# A minibinder against a halobacterial Nudix domain

A phenylalanine on one of the target's β-strands is the landmark of this site, with the starting minibinder's helix and strand converging on its ring. The target is a Nudix hydrolase domain-containing protein from Halobacteria, and the binder has 76 residues. All structures and binding effects described here are computed, not measured.

Target sequence: MTEFESVAAKVDSHAAVGITNDDGEVLLMNDGSHGWTLIAFPVDPTEDWTAVTRQEAESLLDVTVVLERIETVRRIDFHPESDNDQRFSIYHVIFNASIEGDVVVAESETTTDEDLTLKWFDSVPDNQEDEVADDIERFLEA

Starting binder: MRRRRREELSWFERRVLELLEEVFGERWVVVELVLDVEDGISIEGLIAYLDELEEEISDEELKEFIREVKEILRGR

That phenylalanine is Phe78. The binder's strand pairs with the target backbone from Glu71 to Glu81, its first helix covers Phe78 and the target's N-terminal helix, and its other helices lie near Ile70 and Arg75. Each trial makes one or more swaps in the parent sequence, the best design so far, and is compared with it.

## The first helix and the paired strand

The first trial combines F12E, E13D and V29Y, and predicted affinity goes up. Binder position 12 gives up packing on the target's Ile90 and only grazes His14, while position 13 loses the target's Ile76 and stays near the like charge of Glu131. On the strand, Tyr29 keeps valine's contacts with the target's His79 and Glu81, adds packing on Pro80 and Asn84, and hydrogen-bonds to Asn84. The larger ring is a plausible contributor, but this trial cannot apportion credit. All three swaps are carried forward.

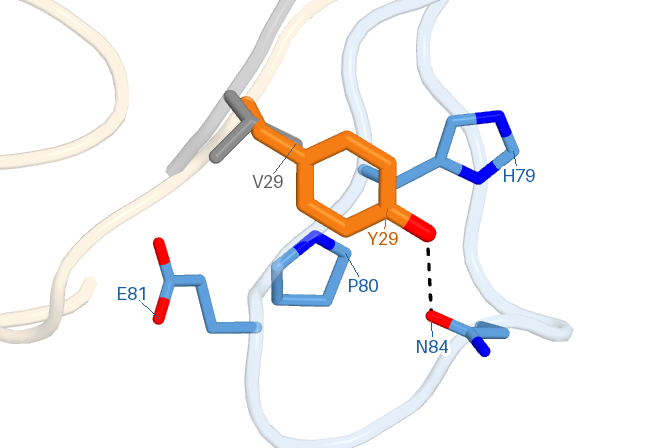
V29Y beside the target's His79, Pro80, Glu81 and Asn84, with the old side chain gray, the new one orange and target residues blue. Only one of the repeated predictions is pictured each time, with dashes for its possible hydrogen bonds; a bond that most other predictions lack is treated as absent in the text.

D13E yields a binder predicted to grip the target more firmly than the parent sequence. Both acids sit near the target's Glu131, so the contacts do not explain the gain. The restored glutamate is kept.

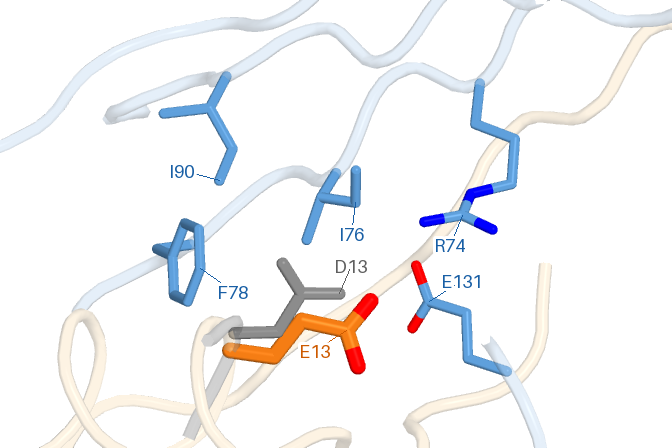
D13E near the target's Arg74, Ile76, Phe78, Ile90 and Glu131.

The V30G variant seems, in the model, to bind far less strongly. The binder's Val30 packs on the target's Phe78, whereas glycine hardly reaches it, and the salt bridge from binder Glu61 to target Arg75 is among the contacts lost elsewhere. Glycine probably both uncovers the ring and loosens the strand. Valine stays.

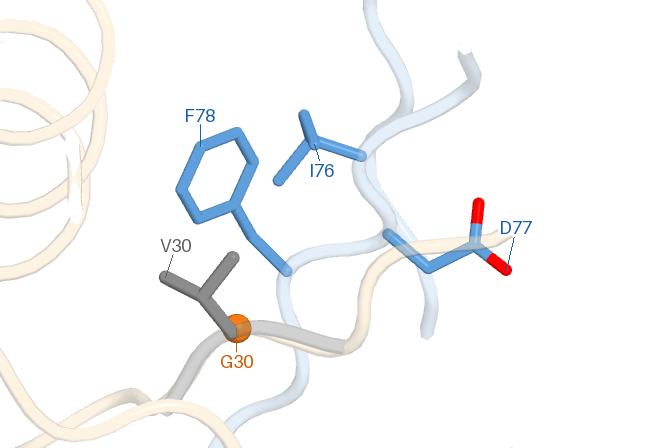
V30G beside the target's Ile76, Asp77 and Phe78.

## The Ile70 patch and the surrounding helices

For I41L with I43W, the predicted consequence for complex formation is a gain. Binder position 41, in a loop, merely brushes the target's Arg69 either way. In the second helix, Ile43 scarcely meets the target, but Trp43 packs on its Thr50, Leu67, Glu68, Arg69, Ile70 and Phe95 and hydrogen-bonds to the Glu68 backbone. The broad indole is the likelier source of the gain, though it is not tested alone here. Both swaps join the parent sequence.

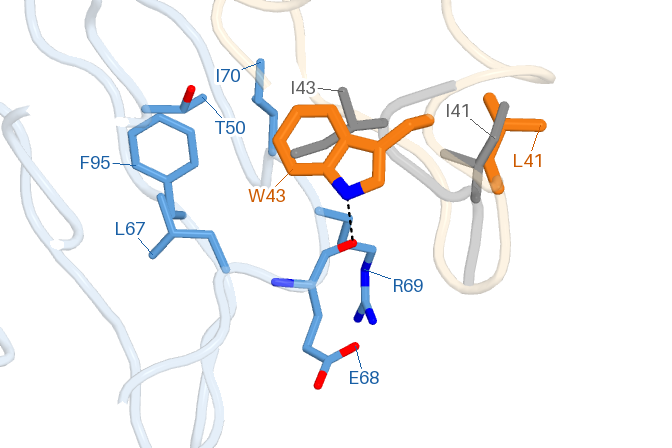
I43W and I41L with the target's Thr50, Leu67, Glu68, Arg69, Ile70 and Phe95.

Introduced together, V30A, V37S and L41I severely compromise predicted affinity. No reliable complex emerges, so only the old contacts can be read: binder Val30 covers the target's Phe78, and Val37 packs on Ile70 and Glu71 while pairing with the Glu71 backbone. Replacing two strand-favoring valines may undermine the pairing, but no single swap can be blamed. None is kept.

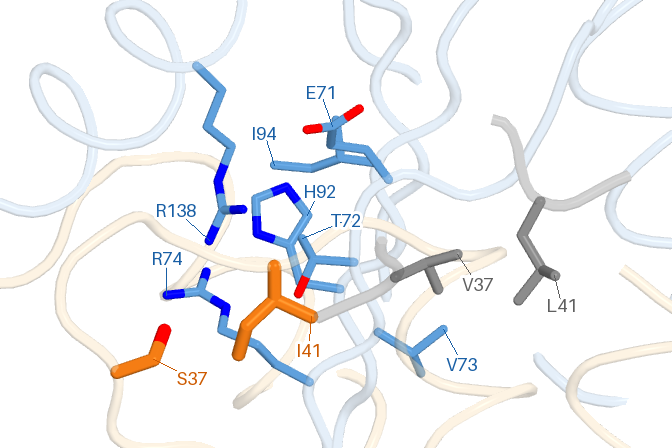
V37S and L41I, laid onto the earlier design's pose, near the target's Glu71, Thr72 and Val73.

With L17F and E68D, predicted affinity drops sharply. Binder Phe17 packs on the target's Phe78 as leucine does, and Asp68, in the third helix, retains glutamate's salt bridge to target Arg75 and its contacts with Tyr91. Elsewhere, binder Glu26 loses its contacts with the target's Pro80 and the Ser82 backbone, while others form. These changes do not clearly explain so large a loss, and the pair is dropped.

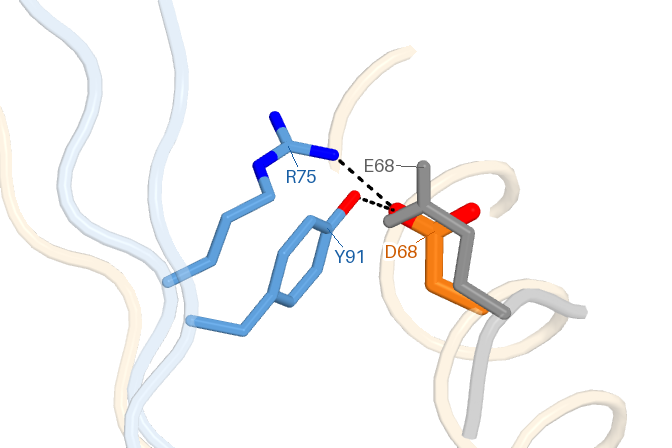
E68D beside the target's Arg75 and Tyr91.

R76A gives a binder expected to hold the target about as firmly as before. The binder's C-terminal arginine only skims the target's Thr50, and alanine only skims Asp48, so there is probably little to lose. Binder Trp43 picks up a hydrogen bond to the target's Leu67 backbone without evident benefit. The parent sequence is unchanged.

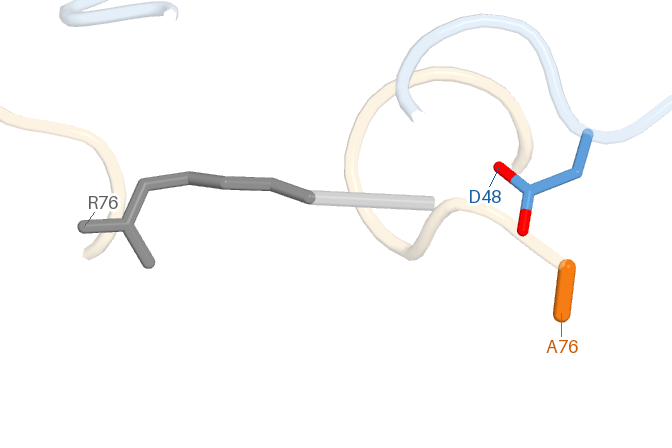
R76A near the target's Asp48, with the old binder laid onto the new pose.

The V23E variant appears to have about the same predicted affinity as the parent sequence. In the binder's first helix, Val23 packs on the target's Glu3 and Val7, and glutamate keeps the Val7 contact. Presumably its methylenes supply some packing while its charge reaches solvent. The swap is not adopted.

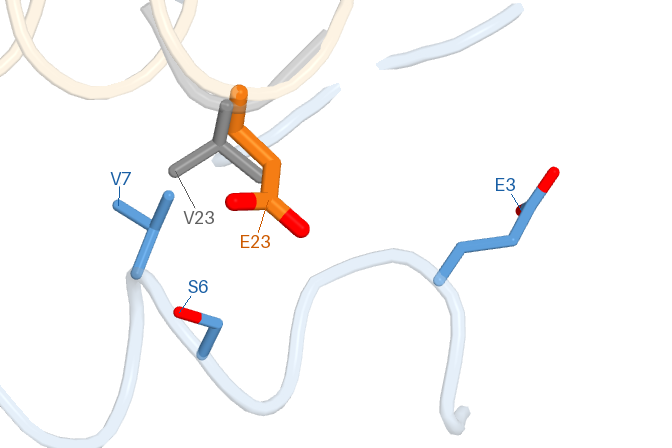
V23E against the target's Glu3, Ser6 and Val7.

L73V brings a predicted gain in complex formation. Leu73, in the binder's third helix, packs on the target's Ile70, which valine hardly touches. Binder Trp43 gains the hydrogen bond to the target's Leu67 backbone, so the smaller residue may let the indole settle. The same bond accompanies R76A without a gain, however, which leaves the cause uncertain. Val73 is carried forward.

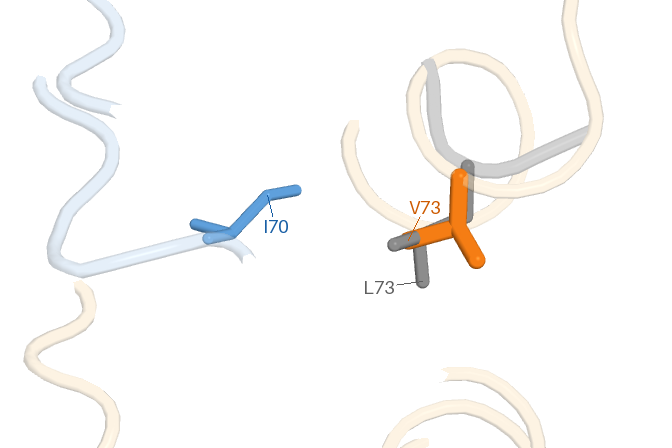
L73V beside the target's Ile70.

Placed in the binder, W43V greatly weakens modelled binding. Valine forfeits the packing on the target's Leu67 to Ile70 stretch and Phe95, along with the hydrogen bonds to the backbone, and only grazes Glu68. Binder Val73 now meets the target's Ile70, but Val37 leaves it. A short branched side chain apparently cannot span this patch, and tryptophan stays.

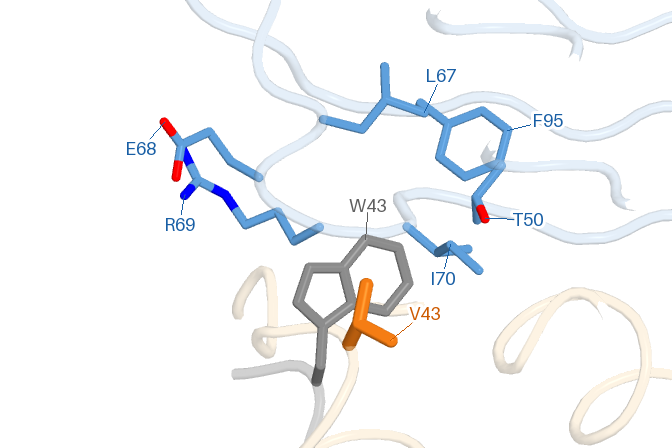
W43V facing the target's Thr50, Leu67, Glu68, Arg69, Ile70 and Phe95.

## The strand and its flanking contacts

L33E sends predicted affinity steeply down. Binder position 33 keeps its backbone pairing with the target's Arg75 but no longer packs on that residue, and binder Glu61 loses its salt bridge to it. Although an acid might seem a natural partner for arginine, no new bridge forms. Leucine probably supports the arginine's aliphatic stem, in a spot that suits a charge poorly, and it is retained.

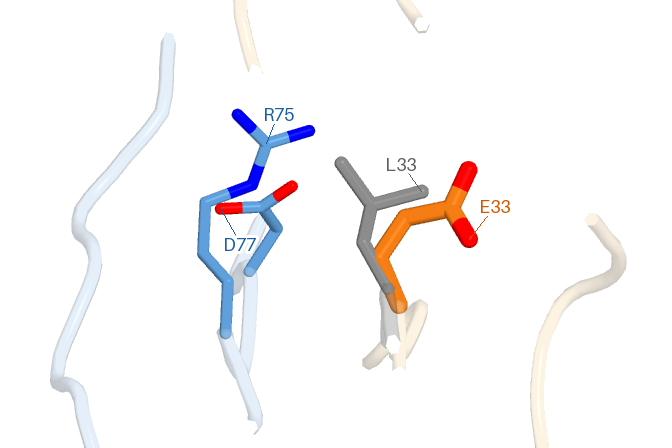
L33E beside the target's Arg75 and Asp77.

R15M produces a binder predicted to grip about as firmly as the parent sequence. Arg15, in the binder's first helix, hydrogen-bonds to the backbone of the target's Lys10, whereas methionine makes no lasting contact. The bond appears to be worth little, perhaps because water can replace it. The swap is not taken up.

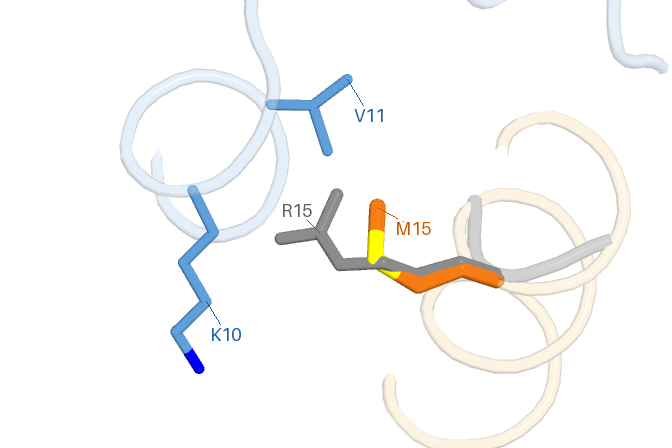
R15M near the target's Lys10 and Val11.

The Y29V variant is predicted to bind less strongly. Valine preserves the backbone pairing with the target's His79 and the packing on His79 and Glu81, but loses Pro80, and binder Glu26 loses its hydrogen bond to the target's Ser82 backbone. This reversal isolates a swap from the first trial and supports a contribution from tyrosine, probably through the ring's longer reach. Tyr29 remains.

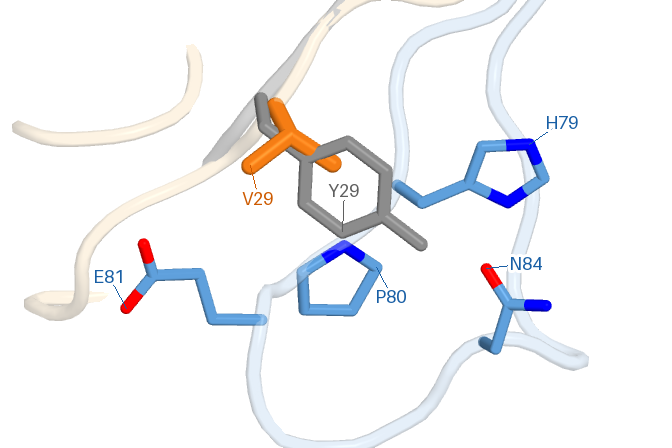
Y29V with the target's His79, Pro80, Glu81 and Asn84.

W43F makes no appreciable difference to predicted complex formation. Phenylalanine packs on the same target residues, Leu67 to Ile70 and Phe95, without the indole's hydrogen bonds to the backbone. Set beside the results with isoleucine and valine, this suggests that a broad aromatic surface matters more than those bonds. The parent sequence keeps Trp43.

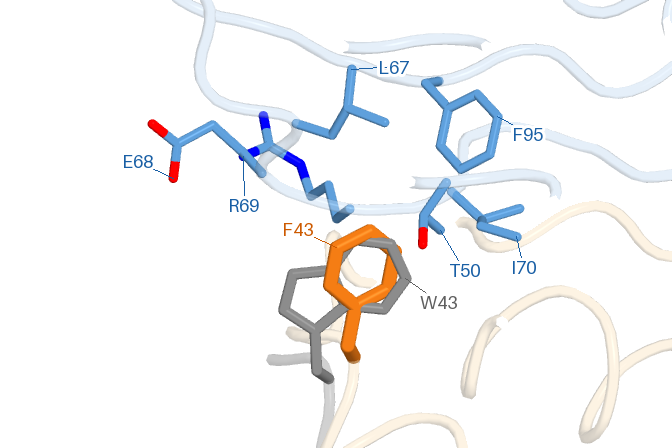
W43F against the target's Thr50, Leu67, Glu68, Arg69, Ile70 and Phe95.

Introduced alone, D36Q severely compromises predicted affinity. On the binder's strand, Asp36 hydrogen-bonds to the target's Thr72 and forms a salt bridge with Arg138, while the glutamine variant has no dependable modelled placement. A longer, neutral amide cannot make that bridge, which suggests that the short acid anchors this end of the strand. Aspartate stays.

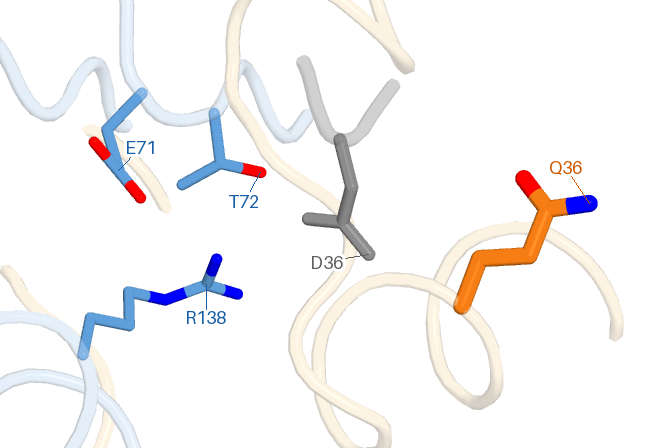
D36Q, laid onto the earlier design's pose, near the target's Glu71, Thr72 and Arg138.

With L33K and D36K, predicted affinity falls a long way. Neither lysine holds a steady contact, so the old interactions with the target's Arg75, Thr72 and Arg138 vanish, and neighboring binder residues Val34 and Leu35 also lose contacts. Each swap puts a positive charge where a target arginine lies close, so repulsion is plausible, though their shares cannot be separated. Both are discarded.

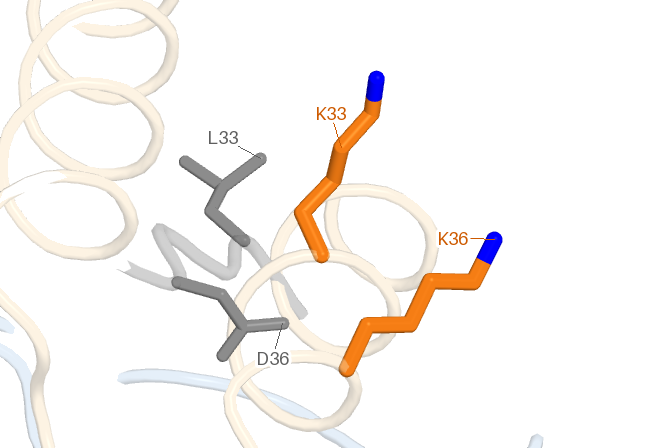
L33K and D36K, with the old binder laid onto the new pose and no target residue close enough to draw.

F24N, R27N and R76E together yield a binder expected to grip far less firmly. Binder Phe24 packs on the target's Glu3 and Phe4, whereas asparagine hardly reaches Phe4. Asn27 keeps the backbone bond to the target's Glu81 and adds packing there, and Glu76 loses an already marginal contact. Removing the ring from the first helix is the likeliest cause, but it is not isolated. The parent sequence stands.

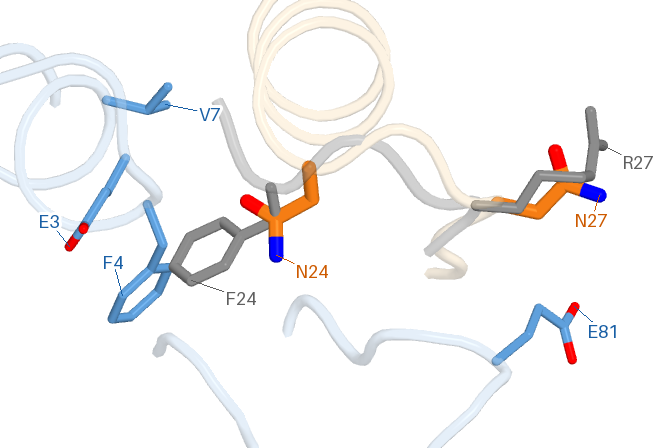
R27N and F24N near the target's Glu3, Phe4, Val7 and Glu81.

The variant carrying L20S, E32K and W43M seems, by prediction, to bind much less strongly. It gives no trustworthy complex. In the parent sequence, Leu20 packs on the target's Val7, Phe78 and Phe88, Glu32 forms a salt bridge with Arg74, and Trp43 covers the Ile70 patch. Lost hydrophobic packing, a reversed charge or the missing ring could each contribute, and none of the swaps is kept.

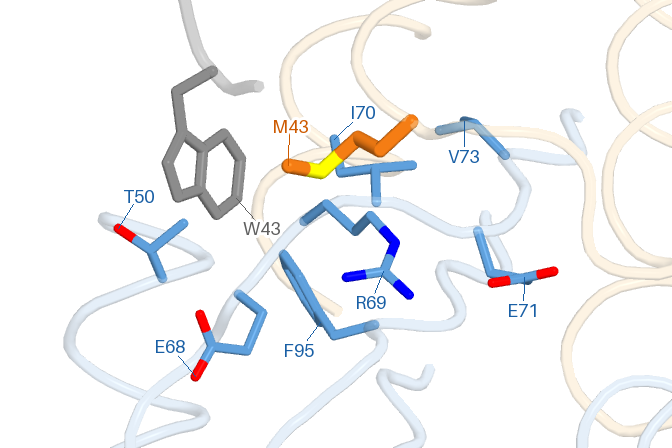
W43M, laid onto the earlier design's pose, near the target's Glu68, Arg69, Ile70 and Phe95.

## The whole interface

The best design overall is the one produced by L73V. It differs from the start by F12E, V29Y, I41L, I43W and L73V, and it is predicted to bind far better, with a confidently modelled interface.

Final binder: MRRRRREELSWEERRVLELLEEVFGERWYVVELVLDVEDGLSWEGLIAYLDELEEEISDEELKEFIREVKEIVRGR

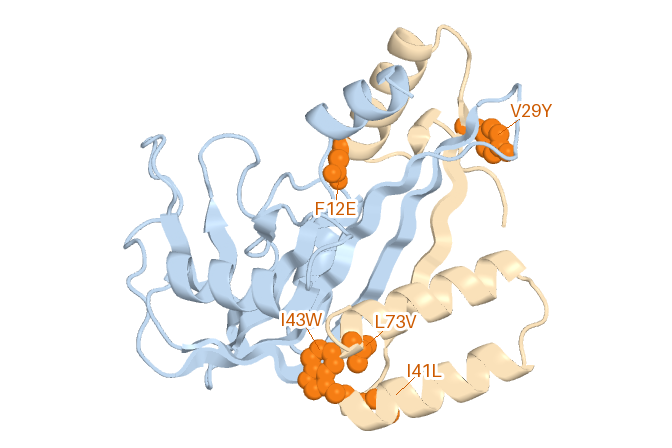
The final complex, with the target pale blue, the binder pale orange and side chains that differ from the start as orange spheres.

The predictions favor a binder that pairs a strand with the target's Glu71 to Glu81 segment and packs on both sides of it. Along that strand, they favor tyrosine at 29 over the target's His79 and Pro80, valine at 30 on Phe78, leucine at 33 against Arg75, and aspartate at 36 facing Thr72 and Arg138. Position 43 does best with an aromatic ring, tryptophan or phenylalanine, over the target's Leu67 to Ile70 stretch and Phe95. Valine is preferred to leucine at 73, and glutamate to aspartate at 13, for less clear reasons.

The modelled interface also rests on the binder's hydrophobic Leu17, Leu20, Phe24 and Val37, and on its Glu32 and Glu68, which meet the target's Arg74 and Arg75. These are changed only in combinations, so the case for each is weaker. Binder positions 15, 23 and 76 tolerate the single swaps tried. The predictions argue against glycine at 30, a charge at 33, loss of the acid at 36 and a small side chain at 43.